# Designing a minibinder for FliW

The target is the flagellar assembly factor FliW from Paenibacillus: MITINSAVYGRMNVEDNQLYHFPQGIVGFSAISRYALVPFENTDFFVLHATEEDVSFILVPAAKAKREYAFEIDEDTVRMLDIEHPEEVAAFFIVNIVGDIPYINPKAPVLIVPRSQKGCQYVLTQSAYPIREPLRMEGASSC

The starting minibinder is: MIKLYYSNGEWYYYDEDGNKRIAPDLENILKKMYKKEVSSEEEIKERLKKAGKESYLLFKLLFR

A model of the two together, with the target as the first chain:
Amino acid sequence: MITINSAVYGRMNVEDNQLYHFPQGIVGFSAISRYALVPFENTDFFVLHATEEDVSFILVPAAKAKREYAFEIDEDTVRMLDIEHPEEVAAFFIVNIVGDIPYINPKAPVLIVPRSQKGCQYVLTQSAYPIREPLRMEGASSC
Amino acid sequence: MIKLYYSNGEWYYYDEDGNKRIAPDLENILKKMYKKEVSSEEEIKERLKKAGKESYLLFKLLFR
């Protein structure tokens, strides 16, 4: 168990199975490789919070933000994340707020592998997905 | 190479024989498995106000 002191979220106690290694970090934050994945109670969102710095990202599951989505993971990334089966991978989008509007980046999902406790931000170079798209929650218009 | 698809409320992939296989809803499993307690709603509101406007907008998104 680790305690994370966040200016925004306060004191967070996380279990060891919530700790993730990001060998390449997050785009723009490549020097930070150790994170905790923490769900928000009563929402669909997660926080990906660095364990040793006050840096964090809000994640939304891809399935909550898009009706249809597809991606391919290359062999180098399969090895980096120690993926053995496709069902081991969870996909999220980082939520960024610009001008009071939440956006996601479907071209670069954050991939999480609970079995190996590793993750990465993976750029879908071959996809036509945009790098910036307004967040629209599936079935959550009044939430 | 691993290919994953999301449509009609489910994740799936095709095995070596071309058969569709349903993948589990991992995000929901993690949400249930990772017991997470946030401070009370009032405590979070106070911290977000002190942290500034961007944090407050995130709070509104989370608690709408």
């Amino acid at each position: 168990m680790i305690t994370i002191n966040s200016a925004v979220y306060g004191r967070m106690n996380v279990e060891d199975n919530q700790l993730y290694h990001f060998p390449q970090g997050i785009v723009g934050f490549s020097a930070i490789s150790r994170y905790a994945l923490v769900p928000f109670e009563n929402t669909d969102f997660f926080v990906l919070h660095a364990t040793e710095e006050d840096v964090s990202f809000i994640l939304v599951p891809a399935a909550k933000a898009k009706r249809e989505y597809a991606f391919e993971i290359d062999e180098d990334t399969v090895r980096m994340l120690d993926i053995e089966h496709p069902e081991e991978v969870a996909a999220f989008f980082i939520v960024n707020i610009v001008g009071d509007i939440p956006y996601i980046n479907p071209k670069a999902p954050v991939l999480i592998v609970p079995r190996s406790q590793k993750g990465c931000q993976y750029v879908l170079t071959q996809s036509a997905y945009p790098i910036r798209e307004p967040l629209r929650m599936e079935g959550a218009s009044s939430c | 190479m691993i290919k994953l698809y999301y449509s009609n409320g489910e994740w799936y992939y095709y095995d070596e024989d071309g058969n569709k296989r349903i993948a589990p809803d991992l995000e929901n499993i993690l949400k249930k498995m990772y017991k997470k307690e946030v401070s009370s709603e009032e405590e979070i509101k106070e911290r977000l106000k002190k942290a500034g406007k961007e944090s407050y907008l995130l709070f509104k998104l989370l608690f709408r």

Every structure and binding outcome here is a computed prediction, and none has been measured.

## Trial 1

How would the binder mutations p.Ile2Val and p.Glu27Arg change engagement with the target?

Prediction: They weaken it. In the first strand, Ile2 nestles among target Ile73, Val78, Ile83 and Pro86. The shorter valine meets only target Glu75, suggesting an underfilled hydrophobic patch, though Arg27, which adds target Ala63, may also matter. The starting design remains the parent.

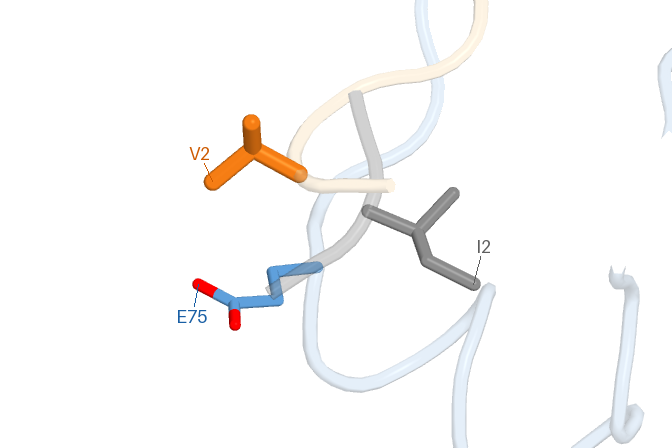
p.Ile2Val near target Glu75, with the old side chain gray, the new one orange and target residues blue. Throughout, dashed lines are the polar contacts of just the one model drawn; the description keeps to bonds found in a majority of the models.

## Trial 2

Do p.Tyr6Asn and p.Ala23Met make a better or a worse binder?

Prediction: Neither; it stays comparable. Asn6 loses target Arg67 but keeps its backbone hydrogen bond to target Tyr69, which may matter more than the ring. Met23 touches target Glu87, as alanine does. The parent stays.

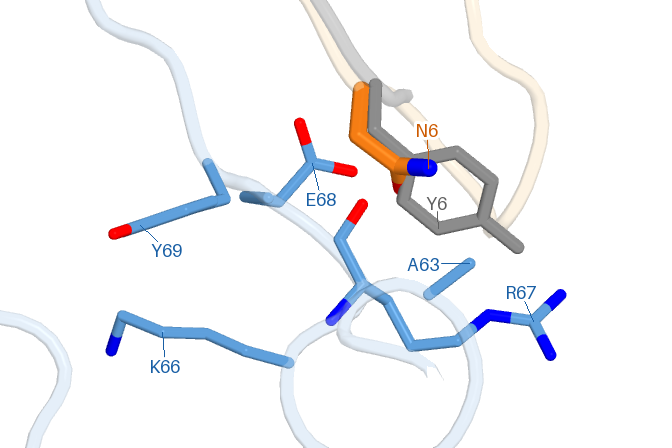
p.Tyr6Asn beside target Ala63, Arg67 and Tyr69.

## Trial 3

Are p.Asn8Glu and p.Val38Ala a help, a hindrance or neither?

Prediction: A help. Position 8 still only grazes target Arg67. Ala38 meets target Glu41 where valine had no lasting contact, and binder Glu37 gains a backbone hydrogen bond to target Pro39. The smaller side chain may let this loop settle closer. Both mutations carry forward.

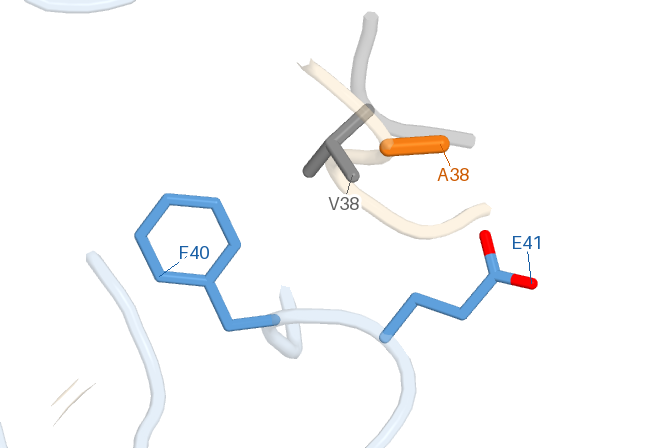
p.Val38Ala beside target Phe40 and Glu41.

## Trial 4

After p.Met33Asn and p.Lys36Glu, does binding go down?

Prediction: Yes, it goes down. Asn33 loses a faint contact with target Asn17. Loop residue Lys36 rests against target Pro39 and Glu41, whereas glutamate leaves both, perhaps repelled by the like charge. The parent stays.

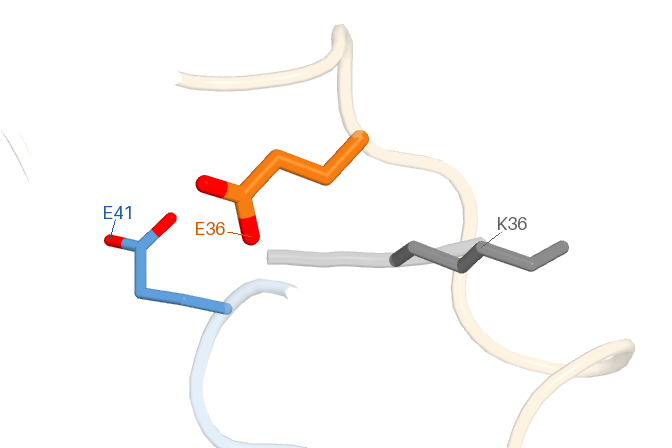
p.Lys36Glu near target Glu41.

## Trial 5

What happens to binding when the binder carries p.Tyr34Met and p.Leu62Phe?

Prediction: It deteriorates sharply. Tyr34, in the first helix, hydrogen-bonds to target Tyr20 and the backbone of target Asn17. Methionine keeps contact with target Gln18, Leu37 and Pro39 but makes neither bond. Phe62 touches more of the target than leucine, so losing tyrosine seems the likelier cause. Neither is kept.

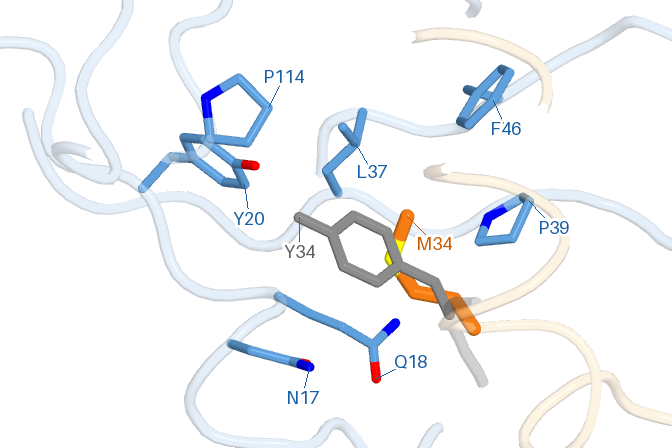
p.Tyr34Met among target Asn17, Gln18, Tyr20, Leu37 and Pro39.

## Trial 6

Does the variant with p.Tyr34Phe and p.Arg47Leu enhance binding?

Prediction: No, it greatly reduces binding. Lacking the hydroxyl, Phe34 loses both hydrogen bonds and touches only target Asn13 and Gln18 as the binder shifts. In the second helix, Leu47 gives up arginine's bond to the backbone of target Tyr9. Both losses may contribute, and the parent stays.

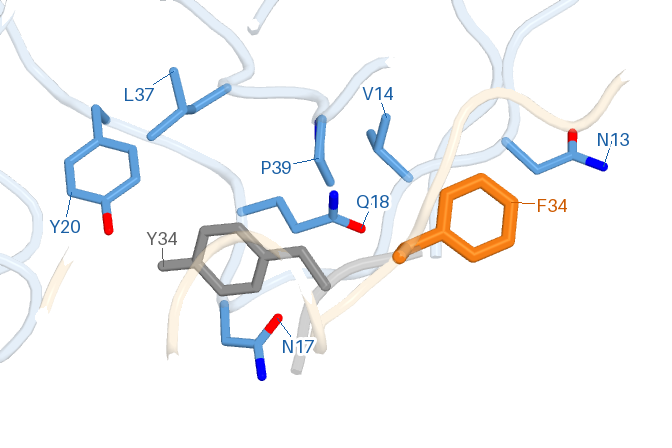
p.Tyr34Phe near target Asn13, Asn17, Gln18 and Tyr20.

## Trial 7

How would p.Ile2Glu and p.Tyr34Leu change engagement?

Prediction: They weaken it greatly. The charged Glu2 leaves the hydrophobic patch around target Ile73. Leu34 lies against target Leu37, Pro39 and Phe46 without tyrosine's hydrogen bonds. The binder shifts, plausibly because two anchors loosen together. Neither is kept.

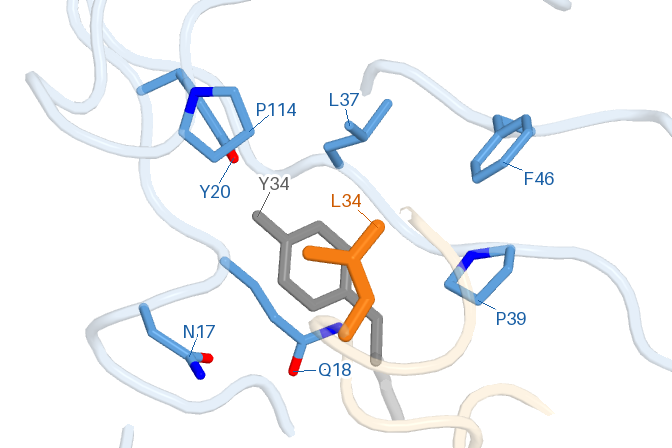
p.Tyr34Leu among target Gln18, Leu37, Pro39 and Phe46.

## Trial 8

Do p.Lys31Trp and p.Lys36Leu make a better or a worse binder?

Prediction: A much worse binder. Trp31, in the first helix, reaches target Pro39 and Phe46 but forfeits lysine's salt bridge with target Asp44. Leu36 loses target Pro39 and Glu41. This acidic stretch seems to prefer positive partners, so the parent keeps its lysines.

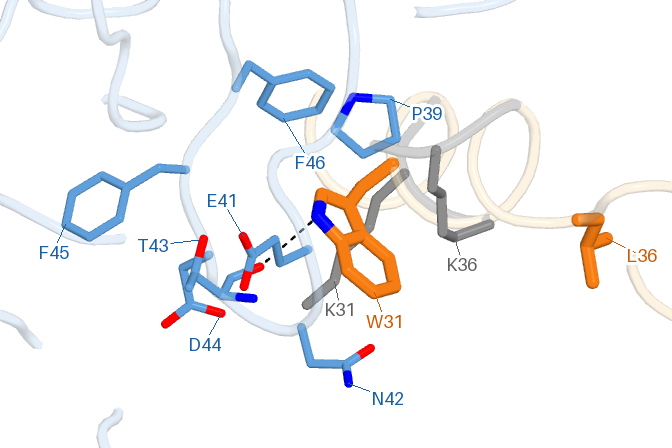
p.Lys31Trp and p.Lys36Leu near target Pro39, Glu41, Asp44 and Phe46.

## Trial 9

What is your verdict on p.Tyr5Gln with p.Lys31Arg: help, hindrance or neither?

Prediction: Neither, really. Gln5 touches target Ala70 just as tyrosine does. Arg31 trades the salt bridge with target Asp44 for a hydrogen bond to its backbone and adds target Phe46. Retaining a positive charge may be enough here. The parent stays.

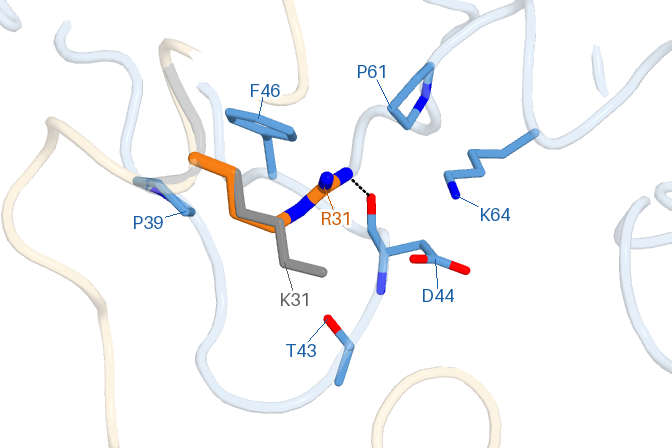
p.Lys31Arg beside target Thr43, Asp44 and Phe46.

## Trial 10

After p.Leu26Asp and p.Glu27Pro, does binding drop?

Prediction: Yes, steeply, and the binder can no longer be placed reliably. In the parent, Leu26 lies against target Val89, Ala90 and Pro114, and Glu27 against target Pro61 and Phe92. Aspartate would bury a charge, and proline may disturb the first helix. Neither is kept.

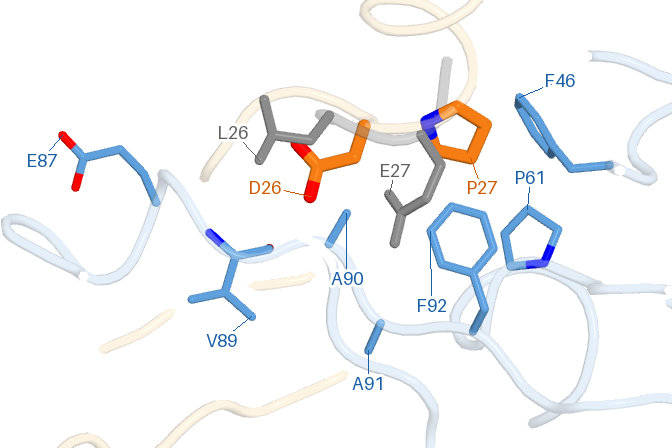
p.Leu26Asp and p.Glu27Pro with target Pro61, Val89, Ala90 and Phe92.

## Trial 11

What happens to binding with p.Glu37Asn and p.Ser39Leu?

Prediction: It improves. Ser39 only hydrogen-bonds to the backbone of target Tyr9, whereas leucine fits among target Tyr9, Met12, Val38, Phe40 and Val47. It also takes over Glu37's backbone bonds to target Pro39 and Glu41. Asn37 bonds to target Gln18, and binder Lys36 gains a salt bridge with target Glu15. The loop appears to slide along and fill a hydrophobic pocket. Both mutations carry forward.

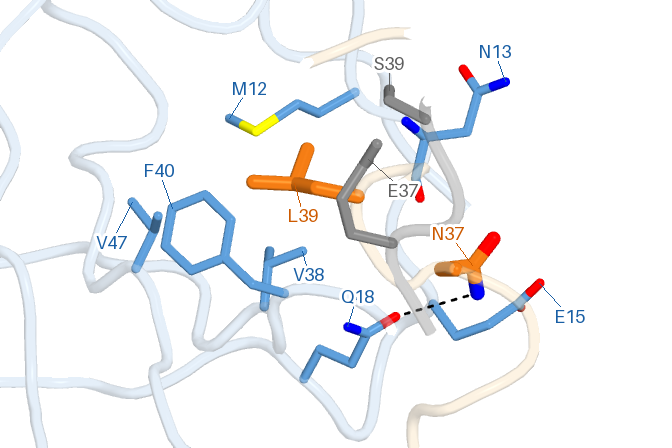
p.Glu37Asn and p.Ser39Leu among target Met12, Gln18, Val38, Phe40 and Val47.

## Trial 12

Do p.Asn37Thr and p.Ser40Arg enhance binding?

Prediction: No, they reduce it. Thr37 abandons target Gln18 for target Met12, Val38 and Phe40, while binder Leu39 loses target Met12, suggesting that the loop slips back. Arg40 loses serine's light touch on target Glu41. The parent stays.

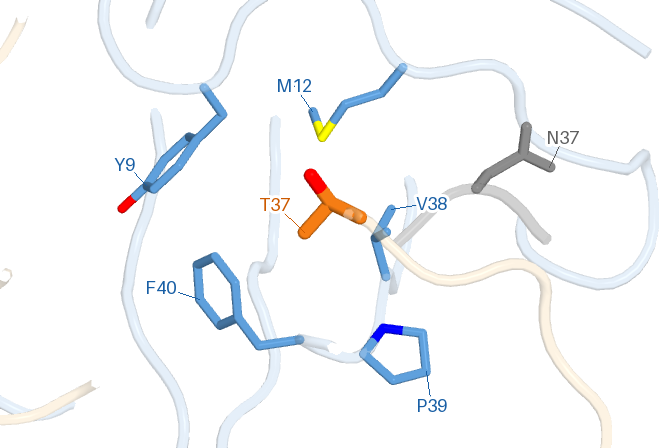
p.Asn37Thr beside target Met12, Val38, Pro39 and Phe40.

## Trial 13

How would p.Met33Arg and p.Leu62Ile change engagement?

Prediction: They strengthen it. Arg33 only brushes target Asn17 and Pro114. In the third helix, Ile62 keeps leucine's contacts with target Phe40 and Phe45 and adds target Thr43 and Ile58. Its shape may fit better, though Phe62 reached the same residues and neither mutation is tested alone. Both carry forward.

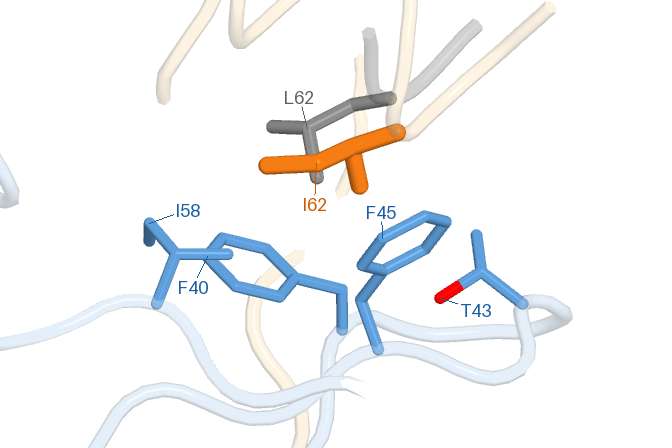
p.Leu62Ile among target Phe40, Thr43, Phe45 and Ile58.

## Trial 14

Do p.Leu39Tyr and p.Ile62Ala make a better or a worse binder?

Prediction: A far worse binder. Tyr39 bonds to the backbone of target Tyr9 and Arg11 but leaves leucine's pocket, perhaps because it is too bulky. The small Ala62 loses target Phe40 and Ile58. Neither is kept.

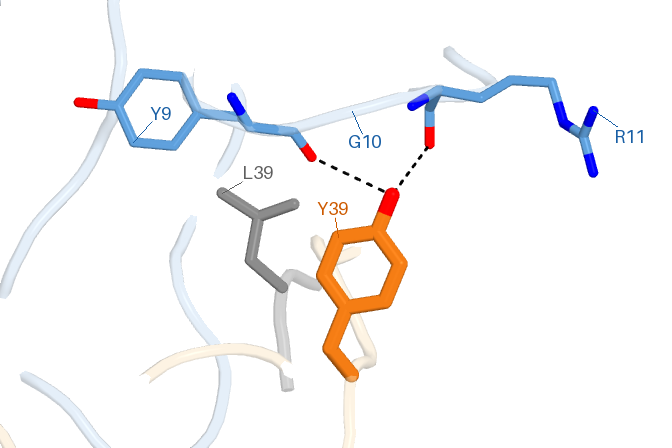
p.Leu39Tyr beside target Tyr9, Gly10 and Arg11.

## Trial 15

Are p.Arg47Leu and p.Leu57Met a help, a hindrance or neither?

Prediction: A hindrance. Leu47 still touches target Val8 and Tyr9 but loses target Gly10 and arginine's hydrogen bond to the backbone of target Ala7. Met57 meets target Asp100 just as leucine does, so the missing arginine is the likelier cause. The parent stays.

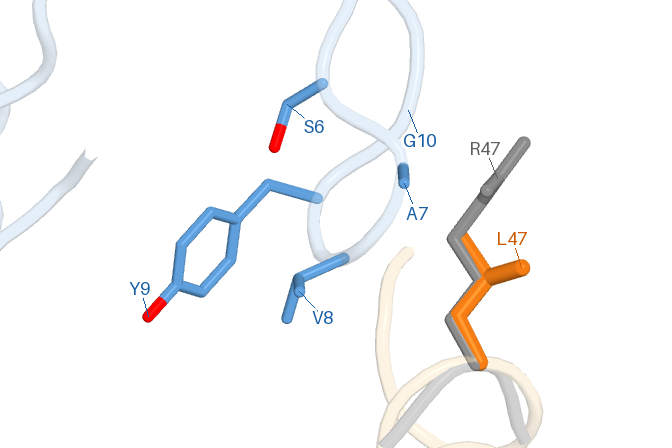
p.Arg47Leu along the target loop from Ser6 to Gly10.

## Trial 16

After p.Glu27Asp and p.Tyr34Lys, does binding decline?

Prediction: Yes, severely, with no trustworthy placement of the binder. Lysine would put a charge where Tyr34's ring meets target Leu37 and Pro39. Aspartate may fall short of Glu27's partners, target Pro61 and Phe92. Neither is kept.

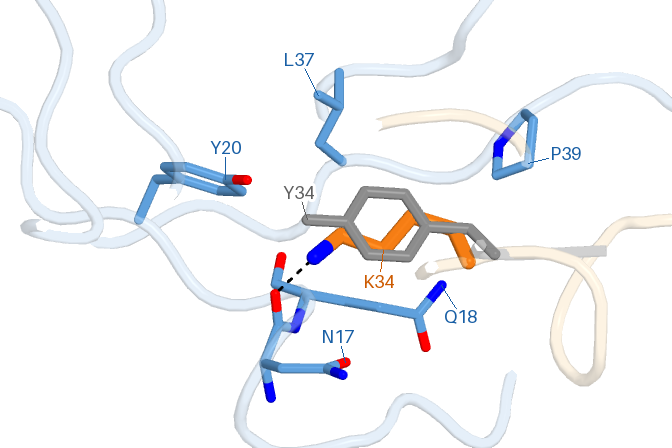
p.Tyr34Lys with target Asn17, Gln18, Tyr20, Leu37 and Pro39.

## Trial 17

What happens to binding with p.Trp11Tyr and p.Ile44Val?

Prediction: It deteriorates. In the second strand, Trp11 covers target Ala62, Phe71 and Ala91; tyrosine instead bonds to the backbone of target Pro86 and Val89. Val44, in the second helix, loses target Phe40 and only skims target Tyr9. Reduced hydrophobic contact may explain the decline. The parent stays.

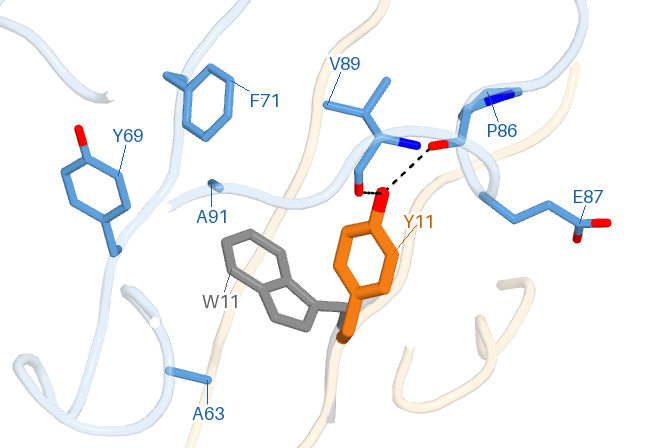
p.Trp11Tyr near target Phe71, Pro86, Val89 and Ala91.

## Trial 18

Do p.Ser7Lys and p.Ile62Asn enhance binding?

Prediction: No, they greatly reduce it. Lys7 meets target Glu68, which serine only grazes. The polar Asn62 holds none of isoleucine's contacts, probably because it suits target Phe40, Phe45 and Ile58 poorly. Neither is kept.

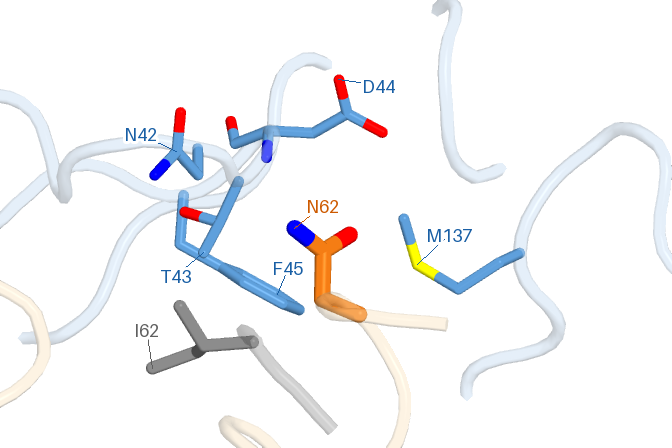
p.Ile62Asn near target Thr43, Asp44 and Phe45.

## Trial 19

How would p.Asn37Lys and p.Glu54Leu change engagement?

Prediction: They weaken it. Like Thr37, Lys37 leaves target Gln18 and takes up backbone bonds with target Pro39 and Glu41, while binder Lys36 loses its salt bridge to target Glu15. The loop again seems to slip. In the third helix, Leu54 makes less contact with target Ile97 than glutamate does. The parent stays.

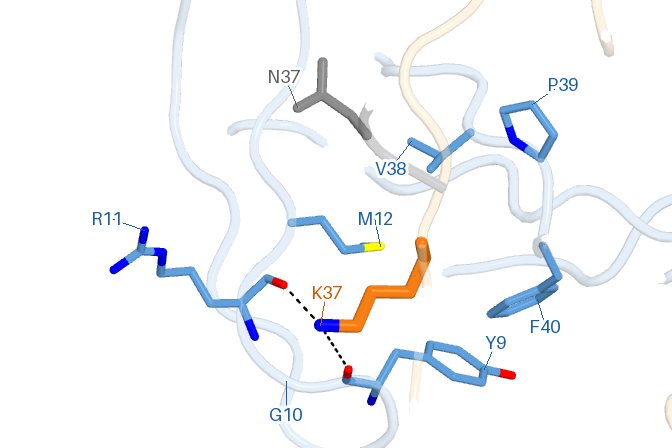
p.Asn37Lys beside target Tyr9, Arg11, Met12, Pro39 and Phe40.

## The final design

The best design comes from trial 13 and carries p.Asn8Glu, p.Met33Arg, p.Glu37Asn, p.Val38Ala, p.Ser39Leu and p.Leu62Ile. It is predicted to bind far better than the start, with a confidently modelled interface.

Its sequence is: MIKLYYSEGEWYYYDEDGNKRIAPDLENILKKRYKKNALSEEEIKERLKKAGKESYLLFKLIFR

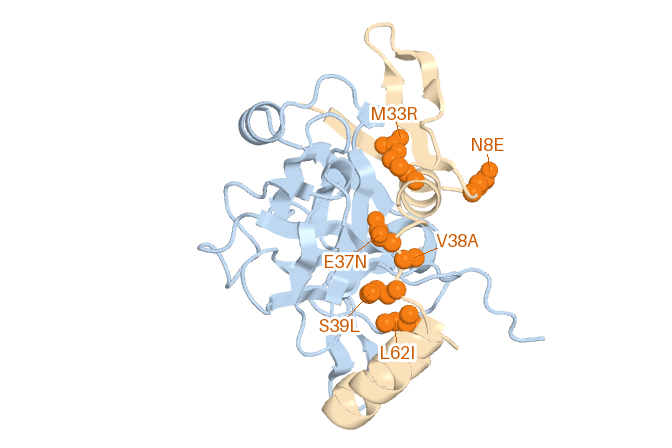
The final complex, with the target pale blue, the binder pale orange and changed side chains as orange spheres.

## What FliW wants from a binder

Mutations always came in pairs, so each position's role is inferred. The predictions favor a first strand that pairs with the backbone of target Tyr69, Phe71 and Ile73, supported by well-fitted hydrophobic side chains. These are binder Ile2 near target Ile73, Trp11 over target Phe71, Leu26 by target Pro114, Leu39 by target Met12 and Phe40, and Ile62 against target Phe45 and Ile58.

The favored polar anchors on the binder are Tyr34, bonded to target Asn17 and Tyr20, and Arg47, bonded to the target loop around Ala7. Positive residues at binder positions 31 and 36 suit target Asp44 and Glu15, while binder Asn37 and a small Ala38 appear to seat the loop. Binder positions 5, 6 and 23 seem more tolerant.

The predictions disfavor replacing binder Tyr34, shrinking the hydrophobic anchors or making them polar, placing a bulky ring at binder position 39, and removing the positive charges that face acidic target residues.